Target, a SLAP domain-containing protein from Bacillaceae: MQKLQFEASWEQAIAIKDRELITDIFQNSKVGDGQSIRLEPIWEAMNYKGEILITVLIHNFTDTELTFQNQKLTYIEKESIIAEHIFTVPKLIIKPISSTPWTFIFPIESLIRKEICGNGQLEMETKHL

Starting design, a 63-residue minibinder: QLPPRELEDALLVIERNGNELAVFENEDGTLTVYAPKEEDRAFAYIIGKQALAQKEAEEEAQQ

Modelled complex:
Amino acid sequence: MQKLQFEASWEQAIAIKDRELITDIFQNSKVGDGQSIRLEPIWEAMNYKGEILITVLIHNFTDTELTFQNQKLTYIEKESIIAEHIFTVPKLIIKPISSTPWTFIFPIESLIRKEICGNGQLEMETKHL
Amino acid sequence: QLPPRELEDALLVIERNGNELAVFENEDGTLTVYAPKEEDRAFAYIIGKQALAQKEAEEEAQQ
Repeated sequence: MQKLQFEASWEQAIAIKDRELITDIFQNSKVGDGQSIRLEPIWEAMNYKGEILITVLIHNFTDTELTFQNQKLTYIEKESIIAEHIFTVPKLIIKPISSTPWTFIFPIESLIRKEICGNGQLEMETKHL
Repeated sequence: QLPPRELEDALLVIERNGNELAVFENEDGTLTVYAPKEEDRAFAYIIGKQALAQKEAEEEAQQ
């Protein structure tokens, strides 16, 4: 069965309230609707430097490890592409049949729009449809 | 609590639940976190570690 797993720094430091929130999101998540990977929104923000921070619960529904090497991600709010960036995150490995939270930080140069309104989606570039 | 350093030197300055959080990278590679509540400090610490990892990875990619 799908397991909720935290990367080491998350596991070490996560506050009880945040763990409960993420666990609840995980428990209420729909099991695969044909997707192999789903990035479920948790939280979004903009920092002082104008970078966009997108926190998602990463669902790996496959039987292979998911990694992020030269992986394009696009943050979209309804009809607008807000930011787009190619991520390489060696520390982030999502085990088979596992869900793991992570925050992706879109640098200033990746921004297409300067402001966020919330309720957006993070999309992975699909390879080999 | 006021951070001992200029905010423009911070690794992160973000708002969460109406509270301002700041994270600084120290010379020894550790993080100093300023936040009004412990739960926000934990969150800021986690995100700070991710920001460092991303910064390092992106610097290695620039060749």

The site combined a helical stretch of the target, including Trp10, Ala13 and Asp18, with strands carrying Trp43, Leu53, Trp102, Thr103 and Ile105, and a loop at Tyr48 and Lys49. The binder's first strand ran alongside that loop, with a backbone hydrogen bond from its Val13 to target Tyr48. Its helix lay across the rest of the site, presenting Phe43, Ile46, Ile47, Gln50 and Gln54. Every structure and outcome here was computed, and none was measured.

The first round tried F43M in the binder's helix, and predicted affinity was about the same. Phe43 had rested against target Trp43. Methionine lay against target Trp10 and Asp18 instead, while binder Ile47 picked up the contact with Trp43. A flexible hydrophobic side chain apparently could stand in for the ring, but the starting design was kept.

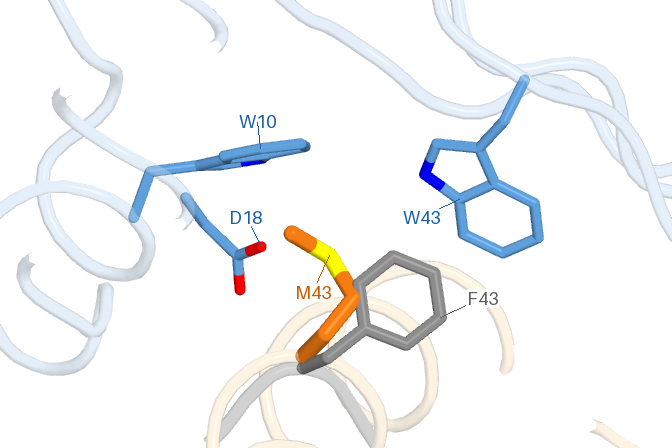
F43M with target Trp10, Asp18 and Trp43, showing the old side chain in gray, the new one in orange and target residues in blue. Each close-up shows one of several predicted models, with close polar atoms joined by dashes; the discussion ignores those that don't recur across predictions.

E60K, near the end of the helix, had essentially no predicted effect. Neither glutamate nor lysine made a lasting contact with the target, so the reversed charge had no evident partner to attract or repel. It was not carried forward.

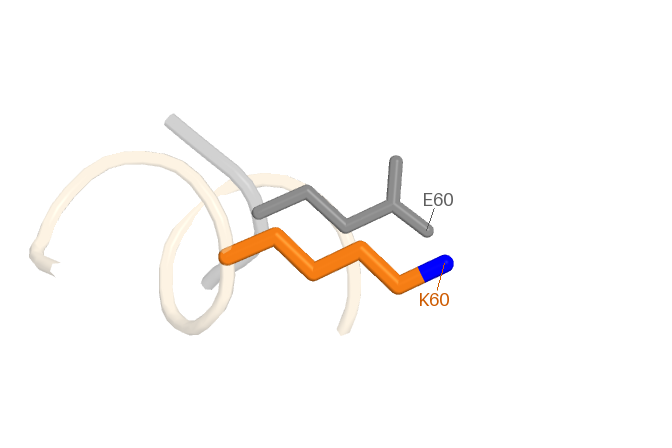
E60K, with no target residue near enough to be drawn.

With L7W, in the binder's opening loop, the design scored level with the start. Leucine had only grazed target Tyr48, and the much larger tryptophan did no more. Leu7 stayed.

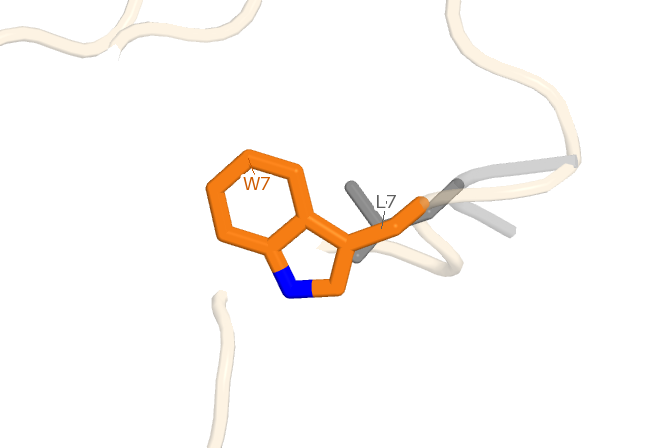
L7W, where no target residue lies within drawing range.

Round four shortened a helix side chain with Q50N, and the variant was predicted to bind better. Gln50 had packed against target Trp10, Trp102 and Thr103 and hydrogen-bonded to the Thr103 backbone. Asparagine kept that bond and the packing on Trp102 and Thr103, and added a hydrogen bond to Trp10. Binder Val13 also gained a backbone hydrogen bond to target Asn47. Removing one methylene probably placed the amide where it could reach both of its polar partners. This became the best design so far.

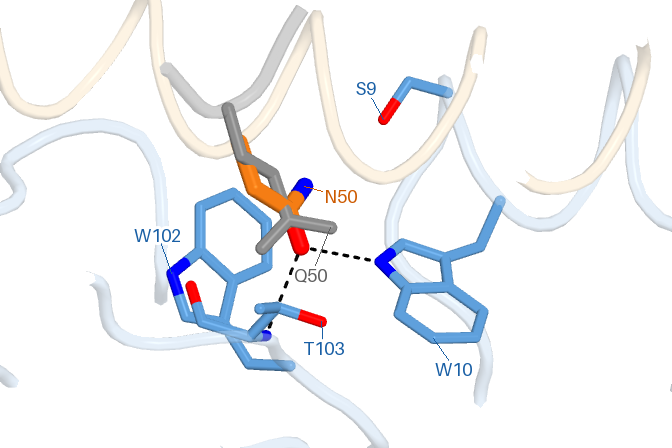
Q50N among target Ser9, Trp10, Trp102 and Thr103.

N50G followed, and its predicted effect was negative. Glycine made neither of the asparagine's hydrogen bonds and only brushed target Trp102, and the bond from binder Val13 to target Asn47 disappeared. The missing side chain likely accounted for the loss, though glycine also tends to weaken a helix. Asn50 was retained.

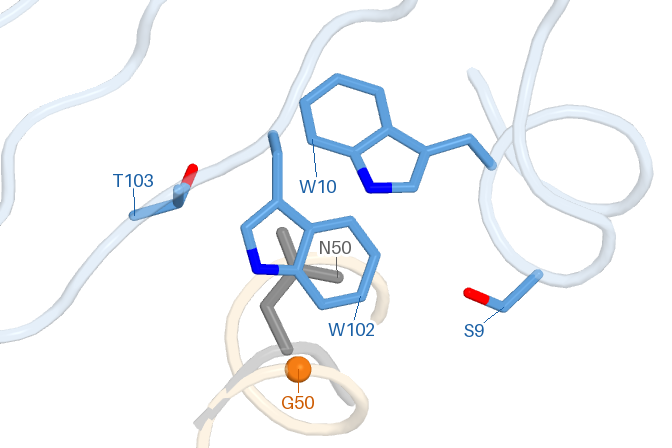
N50G with target Ser9, Trp10, Trp102 and Thr103.

N50F scored far below the best design so far. The ring packed against target Trp10, Trp102 and Thr103, but both hydrogen bonds were gone. Two neighboring tryptophans might seem to invite an aromatic partner, yet tryptophan has an indole NH as well as a nonpolar face. Phenylalanine may have covered polar groups without satisfying them, or simply been too bulky. It was dropped.

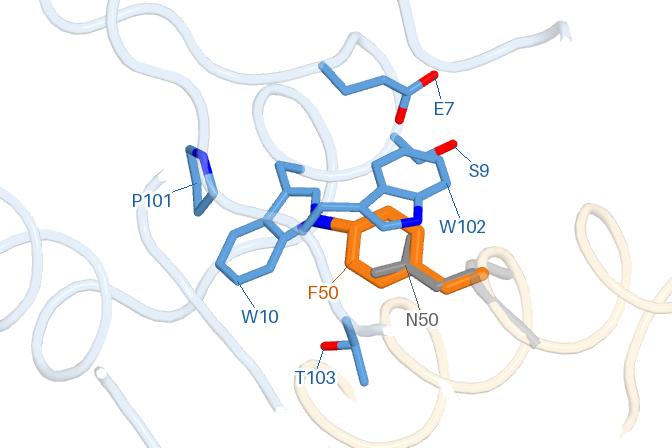
N50F surrounded by target Glu7, Ser9, Trp10, Pro101, Trp102 and Thr103.

In round seven, E56D left predicted affinity practically unchanged. Glu56, on the binder's helix, had been only marginally in contact with target Lys91, and the shorter aspartate had no steady partner. The opposite charges had evidently contributed little, and Glu56 was kept.

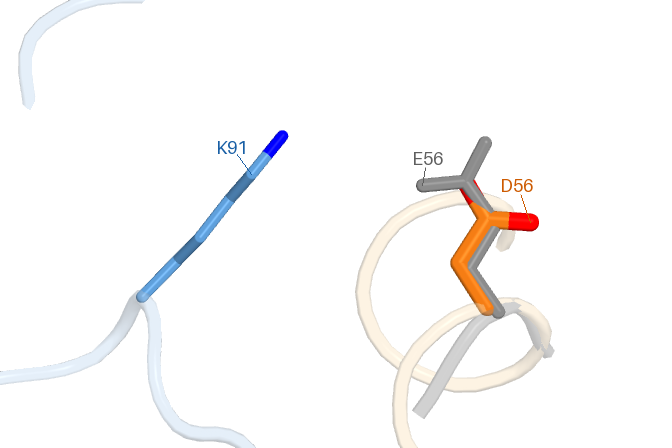
E56D near target Lys91.

The helix substitution I47L was predicted to bind about as well as the best design so far. Leucine kept isoleucine's packing on target Thr103 and also reached target Trp43, while binder Ala51 lost contact with target Ile105. Exchanging one hydrocarbon shape for another seemed only to redistribute the packing, and the change was not adopted.

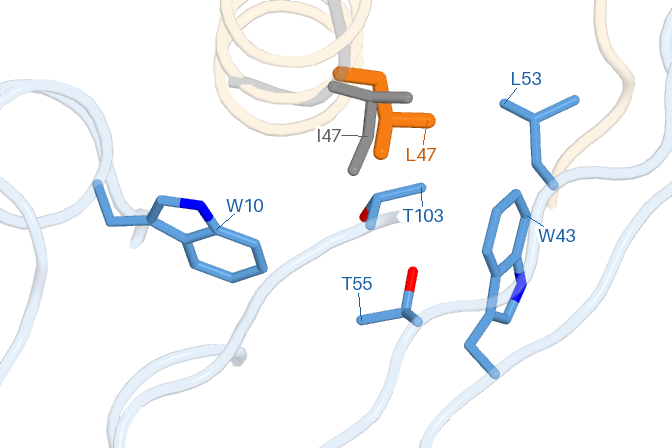
I47L with target Trp10, Trp43, Leu53, Thr55 and Thr103.

For E20D, on the binder's second strand, the predicted effect was neutral. Glu20 had leaned against target Tyr48, whereas aspartate made no persistent contact. That packing appeared dispensable, and the design stayed as it was.

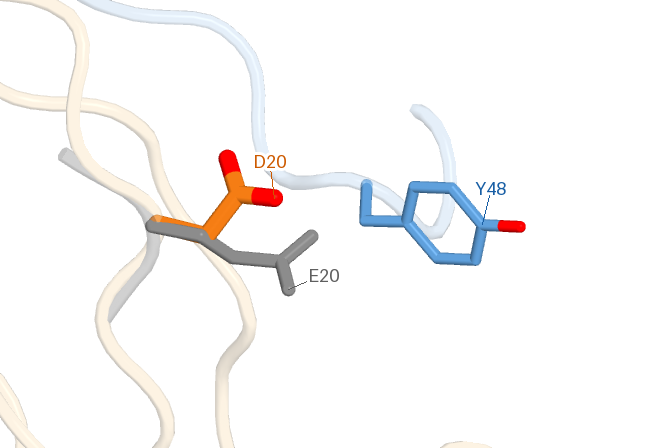
E20D beside target Tyr48.

Round ten introduced L12V/R16F on the first strand, and predicted affinity was lower. Leu12 had packed on target Leu53, which the shorter valine hardly reached. Phe16 met target Trp43 but gave up the arginine's salt bridge to target Asp18. New contacts from binder Leu7 to target Tyr48, and a salt bridge from binder Asp40 to target Lys17, did not make up the difference. Either substitution could have been responsible, and neither was kept.

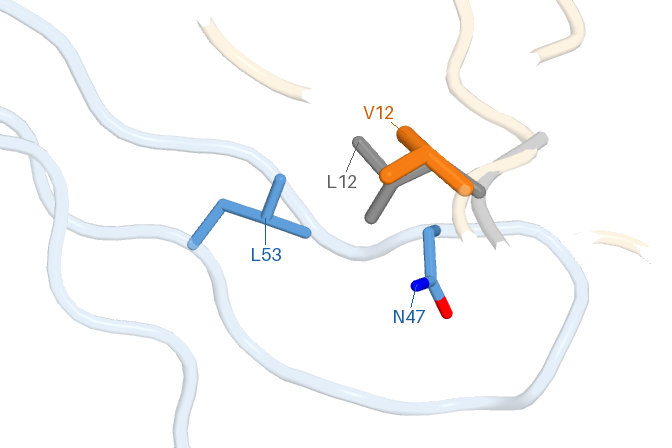
L12V with target Asn47 and Leu53.

F43G was predicted to bind far worse. The ring that had lain against target Trp43 was gone, and the binder could no longer be placed on the target with confidence, so no new contacts could be read. Since methionine had been tolerated, the position probably needed hydrophobic bulk, helix stability or both, and glycine offered neither. Phe43 remained.

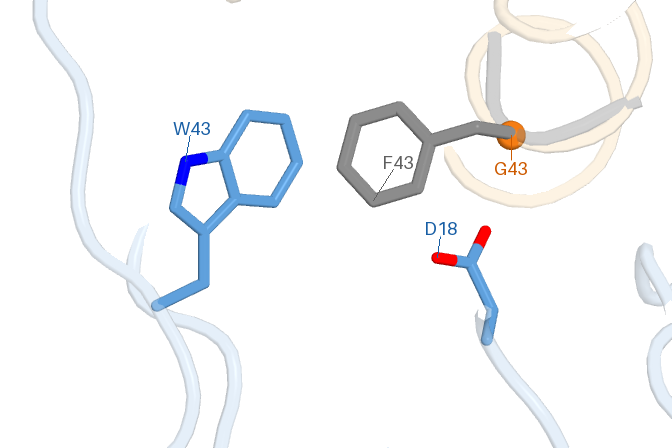
F43G with target Asp18 and Trp43.

The pair F43I/N50F scored far below the best design so far. It replaced both the ring on target Trp43 and the amide bonded to target Trp10 and Thr103, and no reliable binding arrangement emerged. N50F alone had already caused a large drop, so the round said little about isoleucine at binder position 43. Both substitutions were discarded.

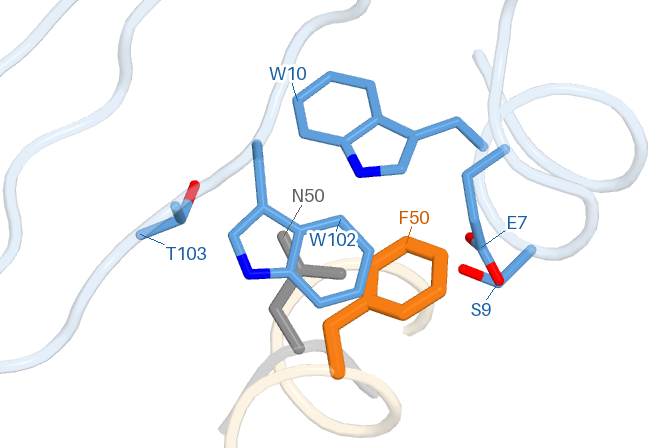
N50F from the double variant, laid onto the earlier design's pose, with target Glu7, Ser9, Trp10, Trp102 and Thr103.

Round thirteen tried I47Q, and the predicted effect was positive. Glutamine still packed on target Thr103, as isoleucine had, and now hydrogen-bonded to it as well. Binder Glu8 gained a backbone hydrogen bond to target Tyr48, while binder Ala51 lost its contact with target Ile105. Threonine has both a methyl group and a hydroxyl, so a side chain able to pack and hydrogen-bond plausibly suited it better than isoleucine or leucine. Gln47 joined Asn50 in the best design so far.

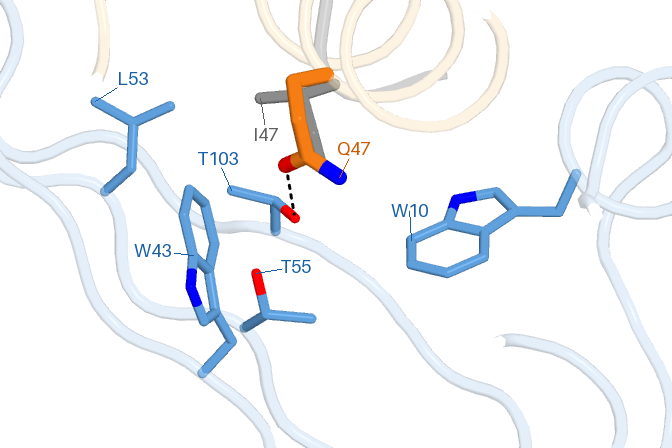
I47Q with target Trp10, Trp43, Leu53, Thr55 and Thr103.

Predicted affinity was lower with A42D, in the early part of the helix. Ala42 had sat against target Ala15. Aspartate lay against target Ala13 instead, and the bond from binder Glu8 to target Tyr48 was lost. Alanine side chains offer a carboxylate no partner, so the charge may have paid for shedding water with nothing in return. Ala42 was retained.

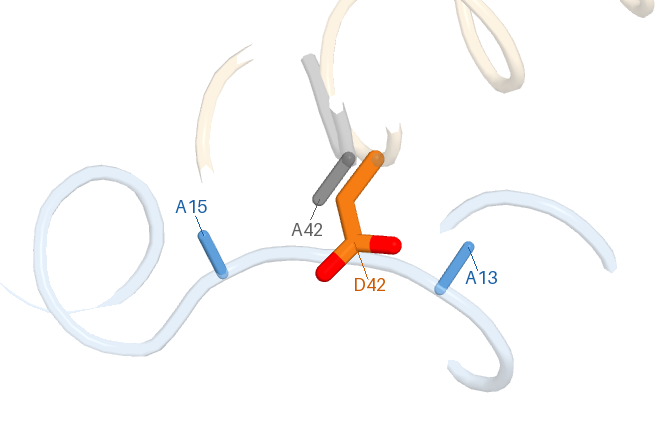
A42D next to target Ala13 and Ala15.

I14E, on the first strand, was predicted to bind worse. Ile14 had packed on target Asn47 and Leu53, while glutamate lay against target Ala45 and Leu53. Binder Asn50 gained packing on target Trp10, but the backbone hydrogen bond between binder Val13 and target Tyr48 broke. A charge on this largely nonpolar patch probably unsettled the adjoining strand, and the substitution was set aside.

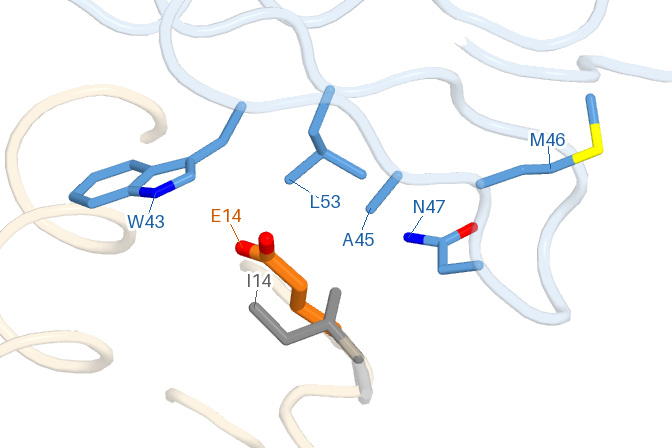
I14E with target Trp43, Ala45, Met46, Asn47 and Leu53.

With E8V/N50I, the predicted effect was strongly negative. In the binder's loop, Val8 lacked the backbone bond to target Tyr48 and only skimmed target Lys49. Ile50 packed on target Trp10, Trp102 and Thr103 without hydrogen bonding. Binder Leu12 also came away from target Leu53, and binder Ala53 from target Trp102. The resemblance to N50F pointed toward position 50, although the two substitutions were not separated. Neither went forward.

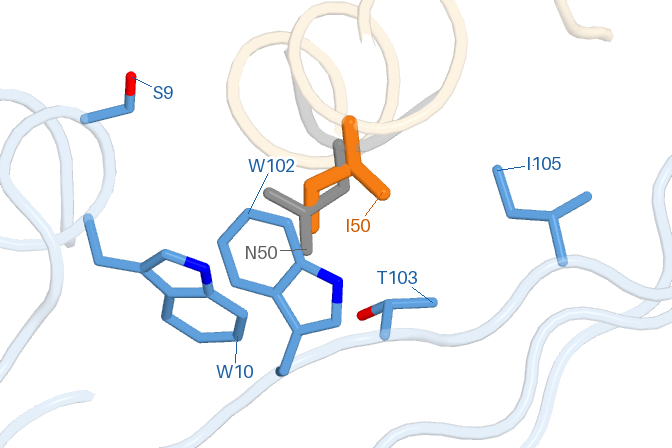
N50I among target Ser9, Trp10, Trp102, Thr103 and Ile105.

Round seventeen combined I14F/E20V, and the variant scored above the best design so far. Where Ile14 had touched target Asn47 and Leu53, phenylalanine reached target Trp43, which binder Phe43 also contacted. Position 20 had no steady target contact in this background, as either glutamate or valine. The new aromatic packing was the more visible explanation, but an indirect contribution from Val20 could not be excluded. Both substitutions were carried forward.

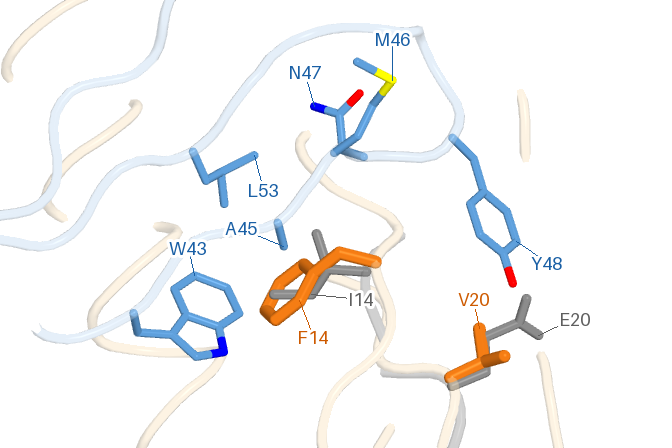
I14F/E20V with target Trp43, Ala45, Met46, Asn47, Tyr48 and Leu53.

F14V, made with Val20 still in place, gave lower predicted affinity. Valine lost the contact with target Trp43 and packed on target Asn47 and Leu53, much as isoleucine had. This supported a role for the ring's size and reach, though it did not measure what Val20 added. Phe14 was kept.

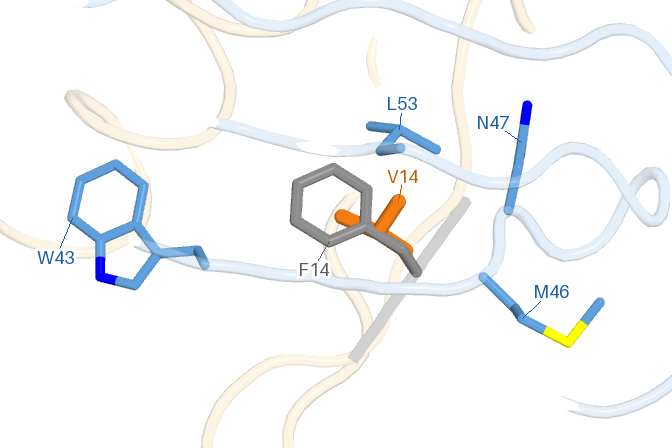
F14V with target Trp43, Met46, Asn47 and Leu53.

The best design overall came from round seventeen and carried I14F/E20V/I47Q/N50 in place of the starting residues, the last of these through Q50N. It was predicted to bind far better than the start, with a confidently modelled interface.

Final design: QLPPRELEDALLVFERNGNVLAVFENEDGTLTVYAPKEEDRAFAYIQGKNALAQKEAEEEAQQ

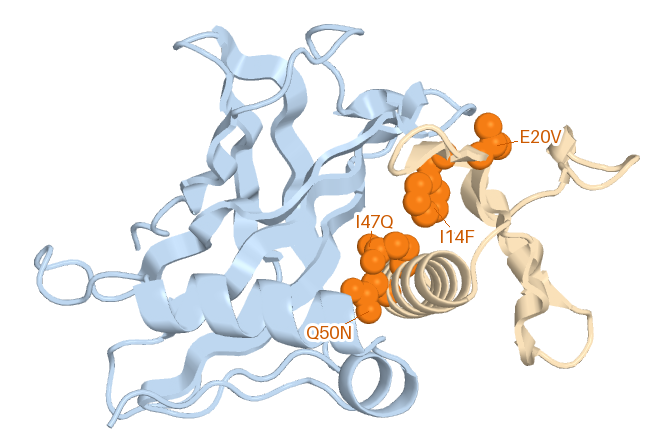
The final complex, with the target in pale blue, the binder in pale orange and side chains that differ from the start as orange spheres.

The predictions favor a binder that meets this target with polar side chains around Thr103 and large hydrophobic ones around Trp43. Binder position 50 did best as asparagine, whose compact amide hydrogen-bonded in the final model to target Ser9, Trp10 and the Thr103 backbone. Position 47 did best as glutamine, both packing on and bonding to target Thr103. Against target Trp43, the models favor phenylalanine at binder position 14 and a sizeable nonpolar residue, phenylalanine or methionine, at 43.

The final model also kept binder Val13 paired with the backbone of target Tyr48, Leu12 on target Leu53 and Arg16 in a salt bridge with target Asp18. Along the helix, Ile46 lay on target Trp10, Ala13 and Ile14, and Gln54 on target Phe87 and Ile105. None of these was tested alone. The predictions argue against glycine at binder positions 43 and 50, bulky nonpolar residues at 50, acidic residues at 14 and 42, and shrinking Phe14 to valine. The single substitutions tried at the peripheral positions 7, 20, 56 and 60 made little predicted difference.